Biochemist: The target is the BppU N-terminal domain-containing protein from Veillonella: MAKKGKSHAAEYDFTLDQGSDYRFQLEIYNSDDTPKDITKNTYVCKIRRDAEDEEVLTEAVATIISNNIVEFHFRDEDTGNIDTDGLNYQELTEATYDILQITPDGEVTRLVNGFCSVSPGISYH

The starting binder is a nanobody, numbered sequentially along its chain: DVQLVESGGGLVQAGGSLRVSCAASGRTSSIYVMGWFRQAPGKEREFVAAISLELNIRYYADSVKGRFTISRDSAKNTVYLQMNSLKPEDTAVYYCAASLRDAFLSAGQEGVYDYWGQGTQVTVSS

Co-folded model of the target and the binder:
Amino acid sequence: MAKKGKSHAAEYDFTLDQGSDYRFQLEIYNSDDTPKDITKNTYVCKIRRDAEDEEVLTEAVATIISNNIVEFHFRDEDTGNIDTDGLNYQELTEATYDILQITPDGEVTRLVNGFCSVSPGISYH
Amino acid sequence: DVQLVESGGGLVQAGGSLRVSCAASGRTSSIYVMGWFRQAPGKEREFVAAISLELNIRYYADSVKGRFTISRDSAKNTVYLQMNSLKPEDTAVYYCAASLRDAFLSAGQEGVYDYWGQGTQVTVSS
Repeated sequence: MAKKGKSHAAEYDFTLDQGSDYRFQLEIYNSDDTPKDITKNTYVCKIRRDAEDEEVLTEAVATIISNNIVEFHFRDEDTGNIDTDGLNYQELTEATYDILQITPDGEVTRLVNGFCSVSPGISYH
Repeated sequence: DVQLVESGGGLVQAGGSLRVSCAASGRTSSIYVMGWFRQAPGKEREFVAAISLELNIRYYADSVKGRFTISRDSAKNTVYLQMNSLKPEDTAVYYCAASLRDAFLSAGQEGVYDYWGQGTQVTVSS
């Protein structure tokens, strides 16, 4: 099965190696440059094949690690479950993601969106 | 359409602090992300820090996390890099860069940036 594995290949924001952990952190500030207290917010980061697809390929675990810092962790078992059948290691599965902030009163803000890729892993479990 | 001018570089002793600035002019309302990169002699240019101007979200290279702080002015056309606990390894030309794309998580990649400054030298003596 031939897949379009080269679309957006030069400008992916990050690559998930299937079966591997991936982590990153965001530091969030108020408009007056003071650290923002995010401890009561919820953060969501989901990966989809494209932005209009309801099917989620995987989701990061979001952890608030200080008053203004959130870490996103794509766990190795979750990246290992992403379906890349039919691709060789030189062809990436292209995907989209966004990061949502949800306040306690239910206000949703999209902080970040973009493209990522999933690379089939040789040594995933 | 956008011009970036760095300032504030200089000579400082190890353990000291220095703040560099980057002033953007021109069509600055189109800028979504500003970042700092640095290049030591004989080495490739490397990412230091980035800021989403509208959302005030910040991202740092591991080598500077906890020591460097990126910030912006209220008009969102000047960014600063406060460098504390400086080490001789921080010696480099520091470049300011701006992206017209909302591509914050790729802010560590040079190809995301549409505009670059000329750089300012920071020298940390032992």

Structural biologist: Every structure and effect here is a computed prediction, with no experimental confirmation.

Biochemist: The first step pairs S106→M with Q109→R in the binder's CDR3. S106 rests against target D13 and hydrogen-bonds to it, while Q109 bonds to the backbone of target Y12. Tell me whether the pair affects predicted binding.

Structural biologist: Not appreciably, so the baseline stays. M106 touches D13 without the hydrogen bond, while R109 bonds to the backbones of both Y12 and D13. Gains and losses may cancel.

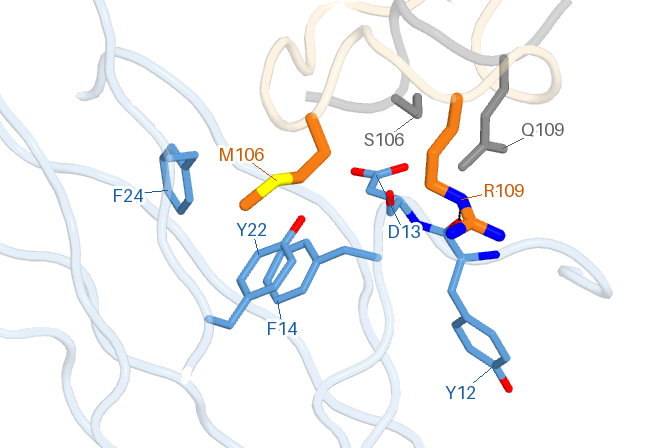
Q109→R and S106→M near target Y12, D13 and F14, with old side chains gray, new ones orange and target residues blue. Dashes in these pictures mark polar contacts in a single prediction; the description keeps to bonds found in a majority of the models.

Biochemist: In CDR2, I57 lies against target L26 and L111. Is weaker binding expected from I57→Y?

Structural biologist: Yes, it is predicted to be much weaker. The variant has no reliable placement on the target. A large ring with a polar hydroxyl may fit poorly between those leucines.

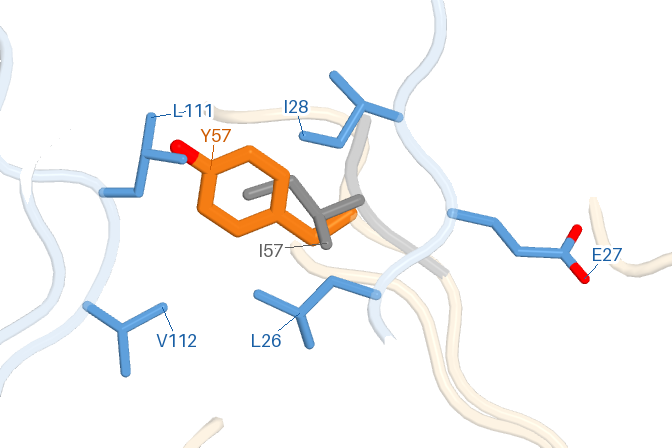
I57→Y, laid onto the earlier design's pose, near target L26, I28 and L111.

Biochemist: Now R58→K with S106→Y. In CDR2, R58 pairs its backbone with target E27, leans on Y29 and forms a salt bridge with D33; S106 bonds to target D13. Is this predicted to strengthen or weaken binding?

Structural biologist: To weaken it greatly, leaving no trustworthy pose. Lysine keeps the charge but lacks arginine's flat guanidinium group, and tyrosine adds considerable bulk. Either could be responsible.

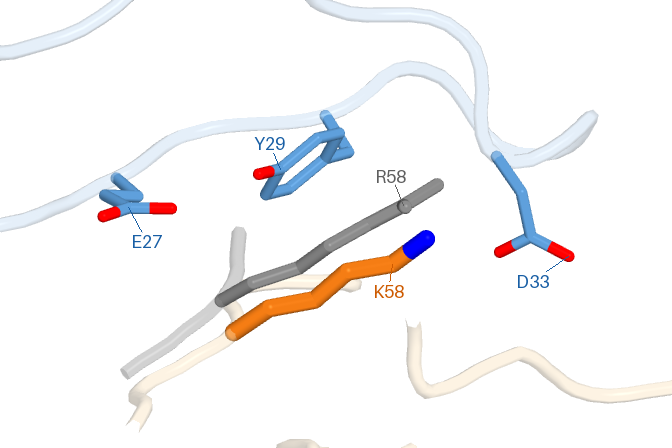
R58→K beside target E27, Y29 and D33.

Biochemist: Take A107→S with Q109→R. A107, in CDR3, has no consistent target contact, and Q109 bonds to target Y12's backbone. Does this variant retain less predicted affinity than the baseline?

Structural biologist: No, it is predicted to hold more, and it becomes the baseline. R109 keeps the bond and also lies against Y12, while S107 makes no lasting contact. The added packing may help, but Q109→R also appeared in a neutral pair, so it can't take sole credit.

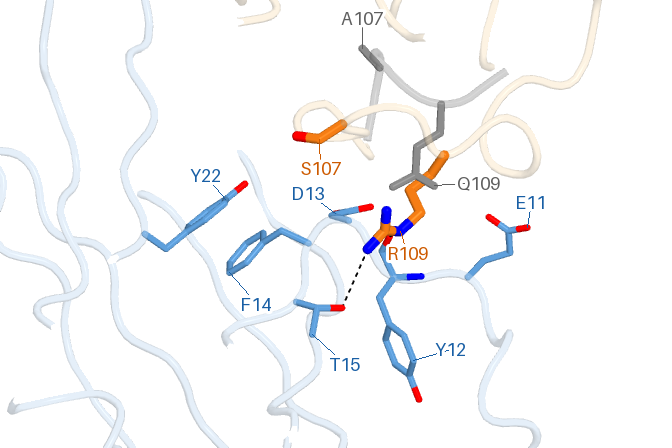
Q109→R and A107→S near target Y12, D13 and F14.

Biochemist: In CDR2, N56 pairs backbones with target Y29, rests against it, and hydrogen-bonds to N30's backbone and to D33. In CDR3, A103 only grazes target D13. Tell me whether N56→R with A103→T changes modelled binding.

Structural biologist: It seems to: predicted binding falls sharply, and the model cannot place the binder with confidence. I suspect arginine is too long to reproduce asparagine's close bonds, though the pair doesn't isolate that.

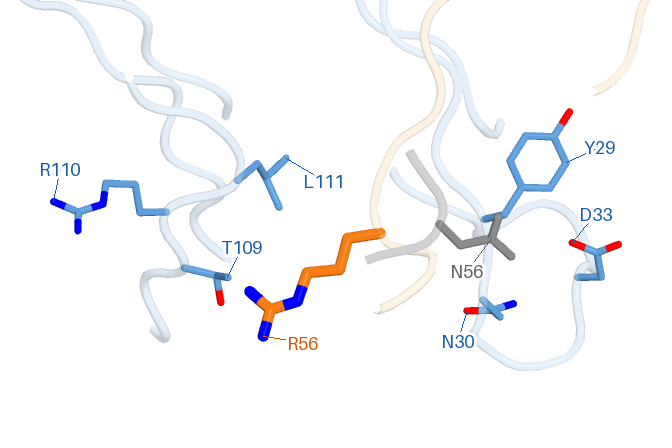
N56→R near target Y29, N30 and D33.

Biochemist: The next step combines R58→D and F104→M. R58 holds target E27, Y29 and D33, while F104, in CDR3, brushes target L26. Would one expect a poorer binder?

Structural biologist: Yes, a far poorer one is predicted, with no dependable pose. Aspartate would put a negative charge near the target's acidic D33 and E27. Both variants lacking R58 fare badly, which suggests the arginine matters, although each carries a second mutation.

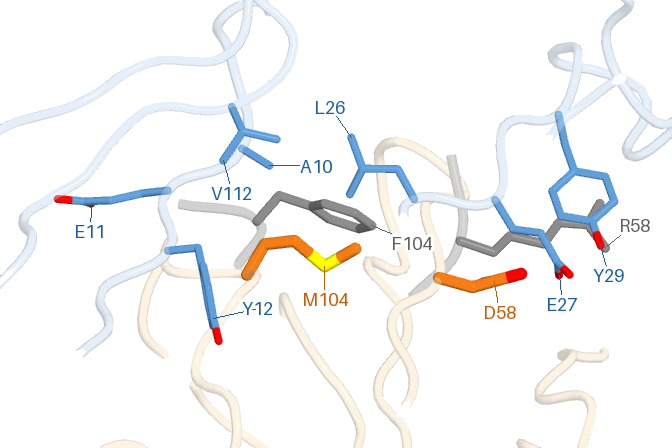
R58→D and F104→M near target L26, E27 and Y29.

Biochemist: What about N56→Y alone, replacing the asparagine that engages target Y29, N30 and D33? Is it predicted to strengthen or weaken binding?

Structural biologist: To weaken it. Y56 keeps the backbone pairing and lies against Y29, N30 and S31, but the hydrogen bonds to N30 and D33 vanish. So do binder R58's salt bridge to D33 and L55's contact with target L111. Extra packing apparently cannot replace that polar network.

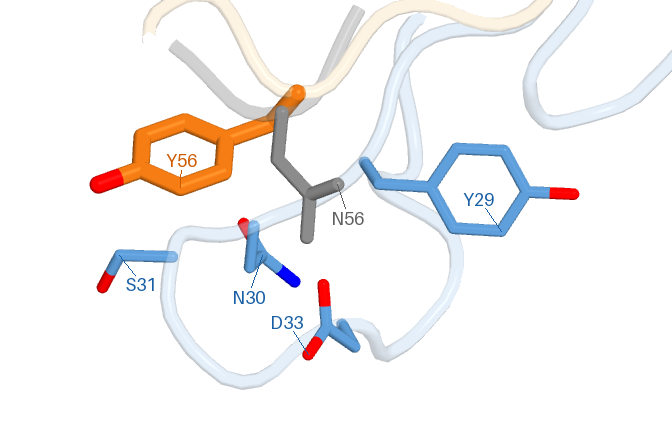
N56→Y beside target Y29, N30, S31 and D33.

Biochemist: Consider D102→K with L105→G, both in CDR3. D102 hardly reaches target N113, while L105 nestles against target D13, F24, Y97 and V112. Does the variant retain less computed affinity?

Structural biologist: Far less, by prediction, and its position on the target becomes uncertain. Glycine would leave a largely hydrophobic patch uncovered and loosen the loop, though the charge reversal could contribute too.

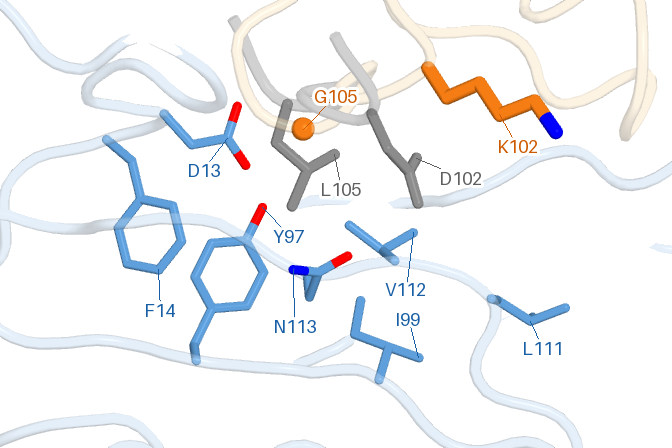
L105→G and D102→K near target D13, Y97, V112 and N113.

Biochemist: L55, in CDR2, touches target L111, and S107 has no stable contact. Tell me whether L55→G with S107→A affects predicted binding.

Structural biologist: It seems to: modelled binding is much weaker. G55 only skims target Y29, and neighbouring N56 loses its packing on Y29 and its bonds to N30 and D33. Alanine at 107 merely restores the starting residue, so I suspect the leucine was steadying CDR2.

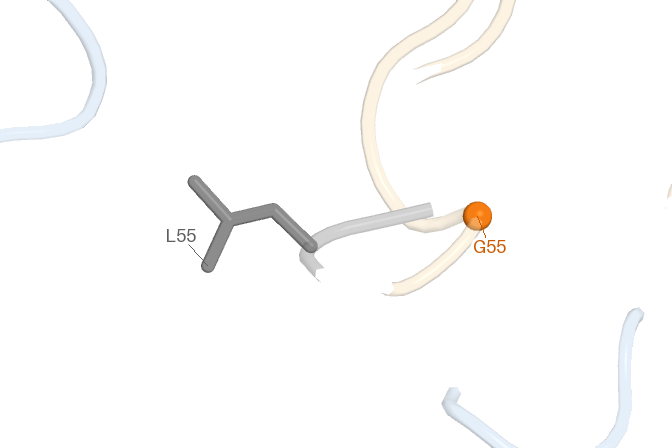
L55→G, with the old binder laid onto the new pose and no target residue close enough to draw.

Biochemist: The binder's G111, in CDR3, makes no regular contact. Is the G111→R variant expected to bind less well than the baseline?

Structural biologist: No, comparable binding is predicted, and the baseline stands. R111 reaches target E11 with a salt bridge, a hydrogen bond to its backbone and some packing. These may bring little because exposed charges already interact well with water.

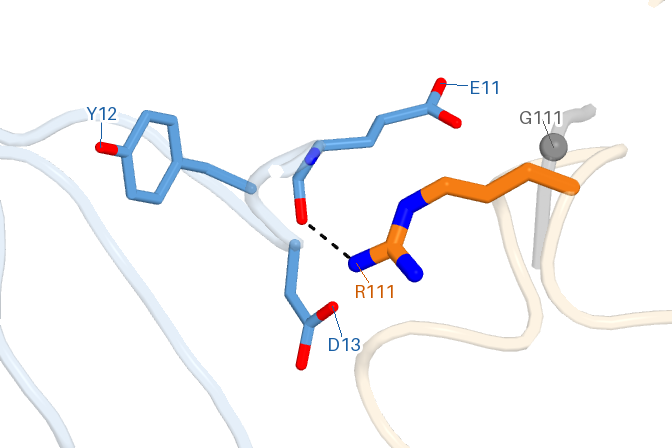
G111→R near target E11, Y12 and D13.

Biochemist: Now L105→V with S106→M. L105 sits against target D13, F24, Y97 and V112, while S106 now scarcely touches D13. Is this step predicted to strengthen or weaken binding?

Structural biologist: To strengthen it, and this becomes the baseline. V105 has no persistent contact, but M106 settles against target F14, F24 and Y97. Binder R101 gains a salt bridge to D13, S107 bonds to D13's backbone and A103 meets N113, while R109 loses its bond to Y12. With leucine at 105, M106 reached only D13, so the smaller valine may let the flexible methionine take over the aromatic patch.

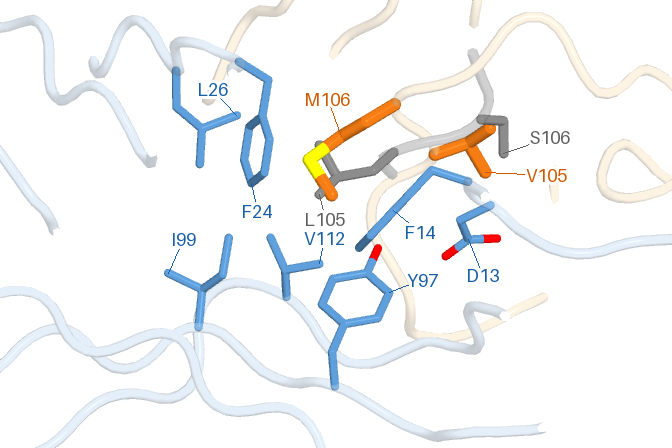
S106→M and L105→V near target F14, F24 and Y97.

Biochemist: With A103 now against target N113 and binder G111 still without a regular partner, does A103→T plus G111→N retain less modelled affinity?

Structural biologist: No, predicted affinity is about the same, so neither is kept. T103 still meets N113, and N111 bonds to target A10's backbone. Threonine's acceptability here adds to the suspicion that N56→R caused the earlier loss.

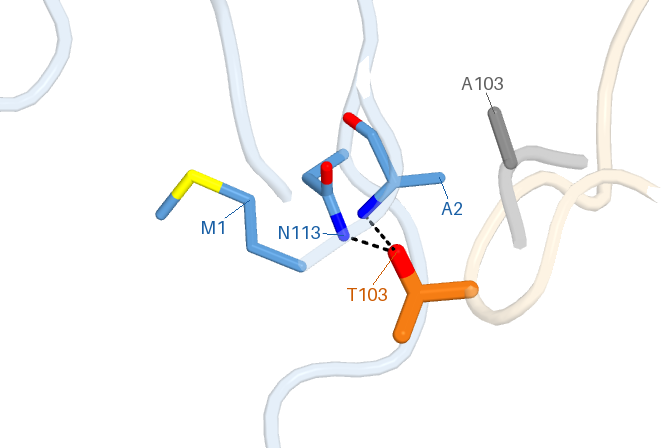
A103→T near target M1, A2 and N113, with the old binder laid onto the new pose.

Biochemist: The binder's V33, in CDR1, has no sustained contact with the target. Tell me whether V33→T makes a difference.

Structural biologist: It seems to: predicted binding improves, giving a new baseline. T33 makes no sustained contact either, and binder S107 stops touching target F14. The contacts don't explain the gain.

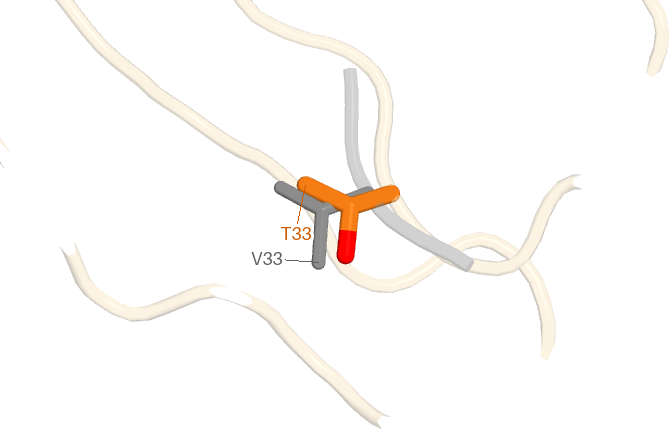
V33→T, with no target residue close enough to draw.

Biochemist: N56 still engages target Y29, N30 and D33. Is weaker binding expected from N56→Q?

Structural biologist: Yes, it is predicted to be far weaker. Q56 keeps the backbone pairing and packing with Y29 but loses the bonds to N30 and D33. Binder R72 also loses its salt bridge to D33, and I57 its contact with I28. The amide is the same, just one carbon further out, so exact reach appears to matter, consistent with the arginine and tyrosine results.

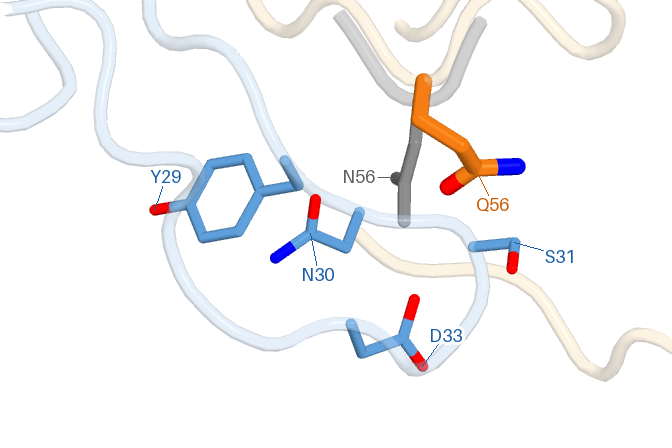
N56→Q beside target Y29, N30, S31 and D33.

Biochemist: Take I57→F with F104→Y. I57 fits against target L26, I28 and L111, while F104 lightly brushes target L26, L111, V112 and N113. Is this predicted to strengthen or weaken binding?

Structural biologist: To weaken it severely, with no convincing pose. Together with I57→Y, this suggests an aromatic ring is too bulky at 57, although the new hydroxyl at 104 may share the blame.

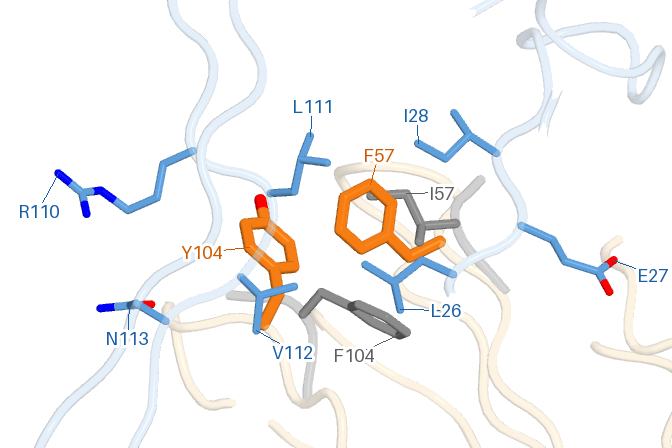
I57→F and F104→Y, laid onto the earlier design's pose, near target L26, I28, L111 and V112.

Biochemist: What of I57→V with Y59→L? I57 has those same three partners, and Y59, also in CDR2, rests on target L26. Does the variant retain less predicted affinity?

Structural biologist: No, it is expected to retain about as much, and the baseline is unchanged. V57 still meets L26, I28 and L111, and L59 still meets L26. Smaller aliphatic side chains seem sufficient for this hydrophobic surface.

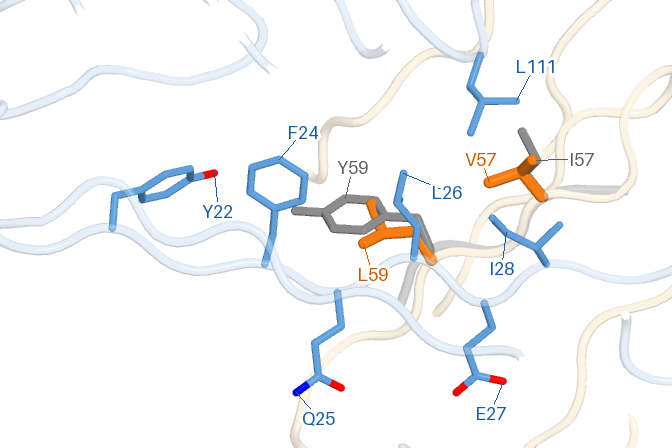
I57→V and Y59→L near target L26, I28 and L111.

Biochemist: L55 leans on target L111. Tell me whether L55→F affects computed binding.

Structural biologist: It doesn't appear to, so leucine stays. F55 keeps the L111 contact and adds target T109. Given the glycine variant, this position seems to need a hydrophobic side chain, with no benefit from extra size.

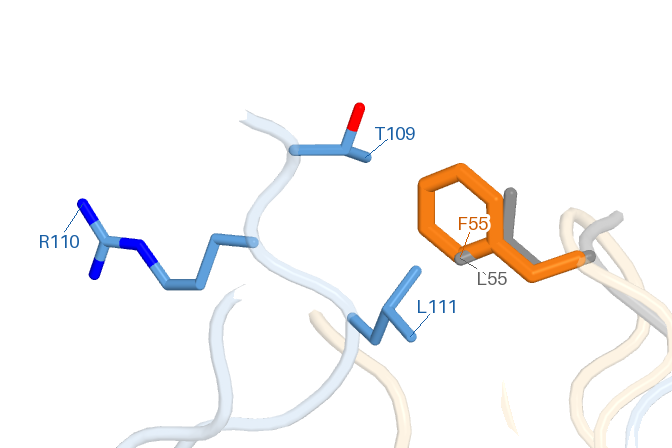
L55→F near target T109, R110 and L111.

Biochemist: Which design comes out best overall?

Structural biologist: The one carrying V33→T, L105→V, S106→M, A107→S and Q109→R. It has a confidently modelled interface and is predicted to bind far better than the start: DVQLVESGGGLVQAGGSLRVSCAASGRTSSIYTMGWFRQAPGKEREFVAAISLELNIRYYADSVKGRFTISRDSAKNTVYLQMNSLKPEDTAVYYCAASLRDAFVMSGREGVYDYWGQGTQVTVSS

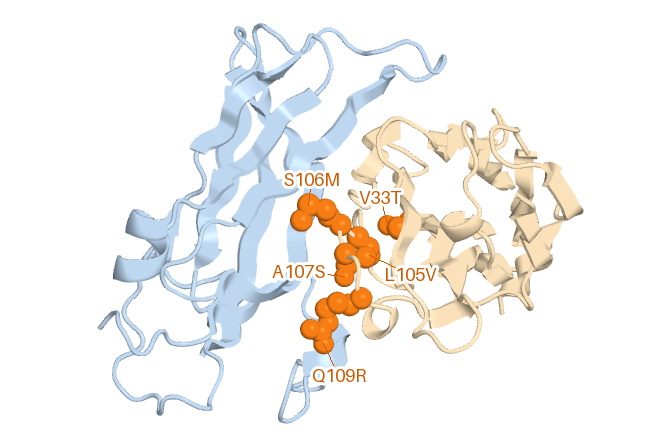
The whole final complex, with the target pale blue, the binder pale orange and side chains that differ from the start as orange spheres.

Biochemist: So what does this target want from a binder?

Structural biologist: The predictions favor a CDR2 that pairs its backbone with the target strand at E27 and Y29. They favor asparagine at binder position 56, bonding to target N30 and D33, and keeping the arginines at 58 and 72 that form salt bridges with D33. Position 57 suits a compact branched side chain against target L26, I28 and L111, while 55 accepts leucine or phenylalanine.

In CDR3, they favor hydrophobic cover for target F14, F24 and Y97, best supplied here by M106 beside the smaller V105. Nearby, binder R101 pairs with target D13, and R109 bonds to the backbone of A9 and Y12. Threonine is preferred at binder position 33, for reasons the contacts don't reveal.

They argue against longer side chains at 56 and aromatic rings at 57. Less certainly, since those mutations came in pairs, they disfavor replacing R58 or putting glycine at 55 or 105. Extra polar contacts from binder position 111 bring no predicted gain.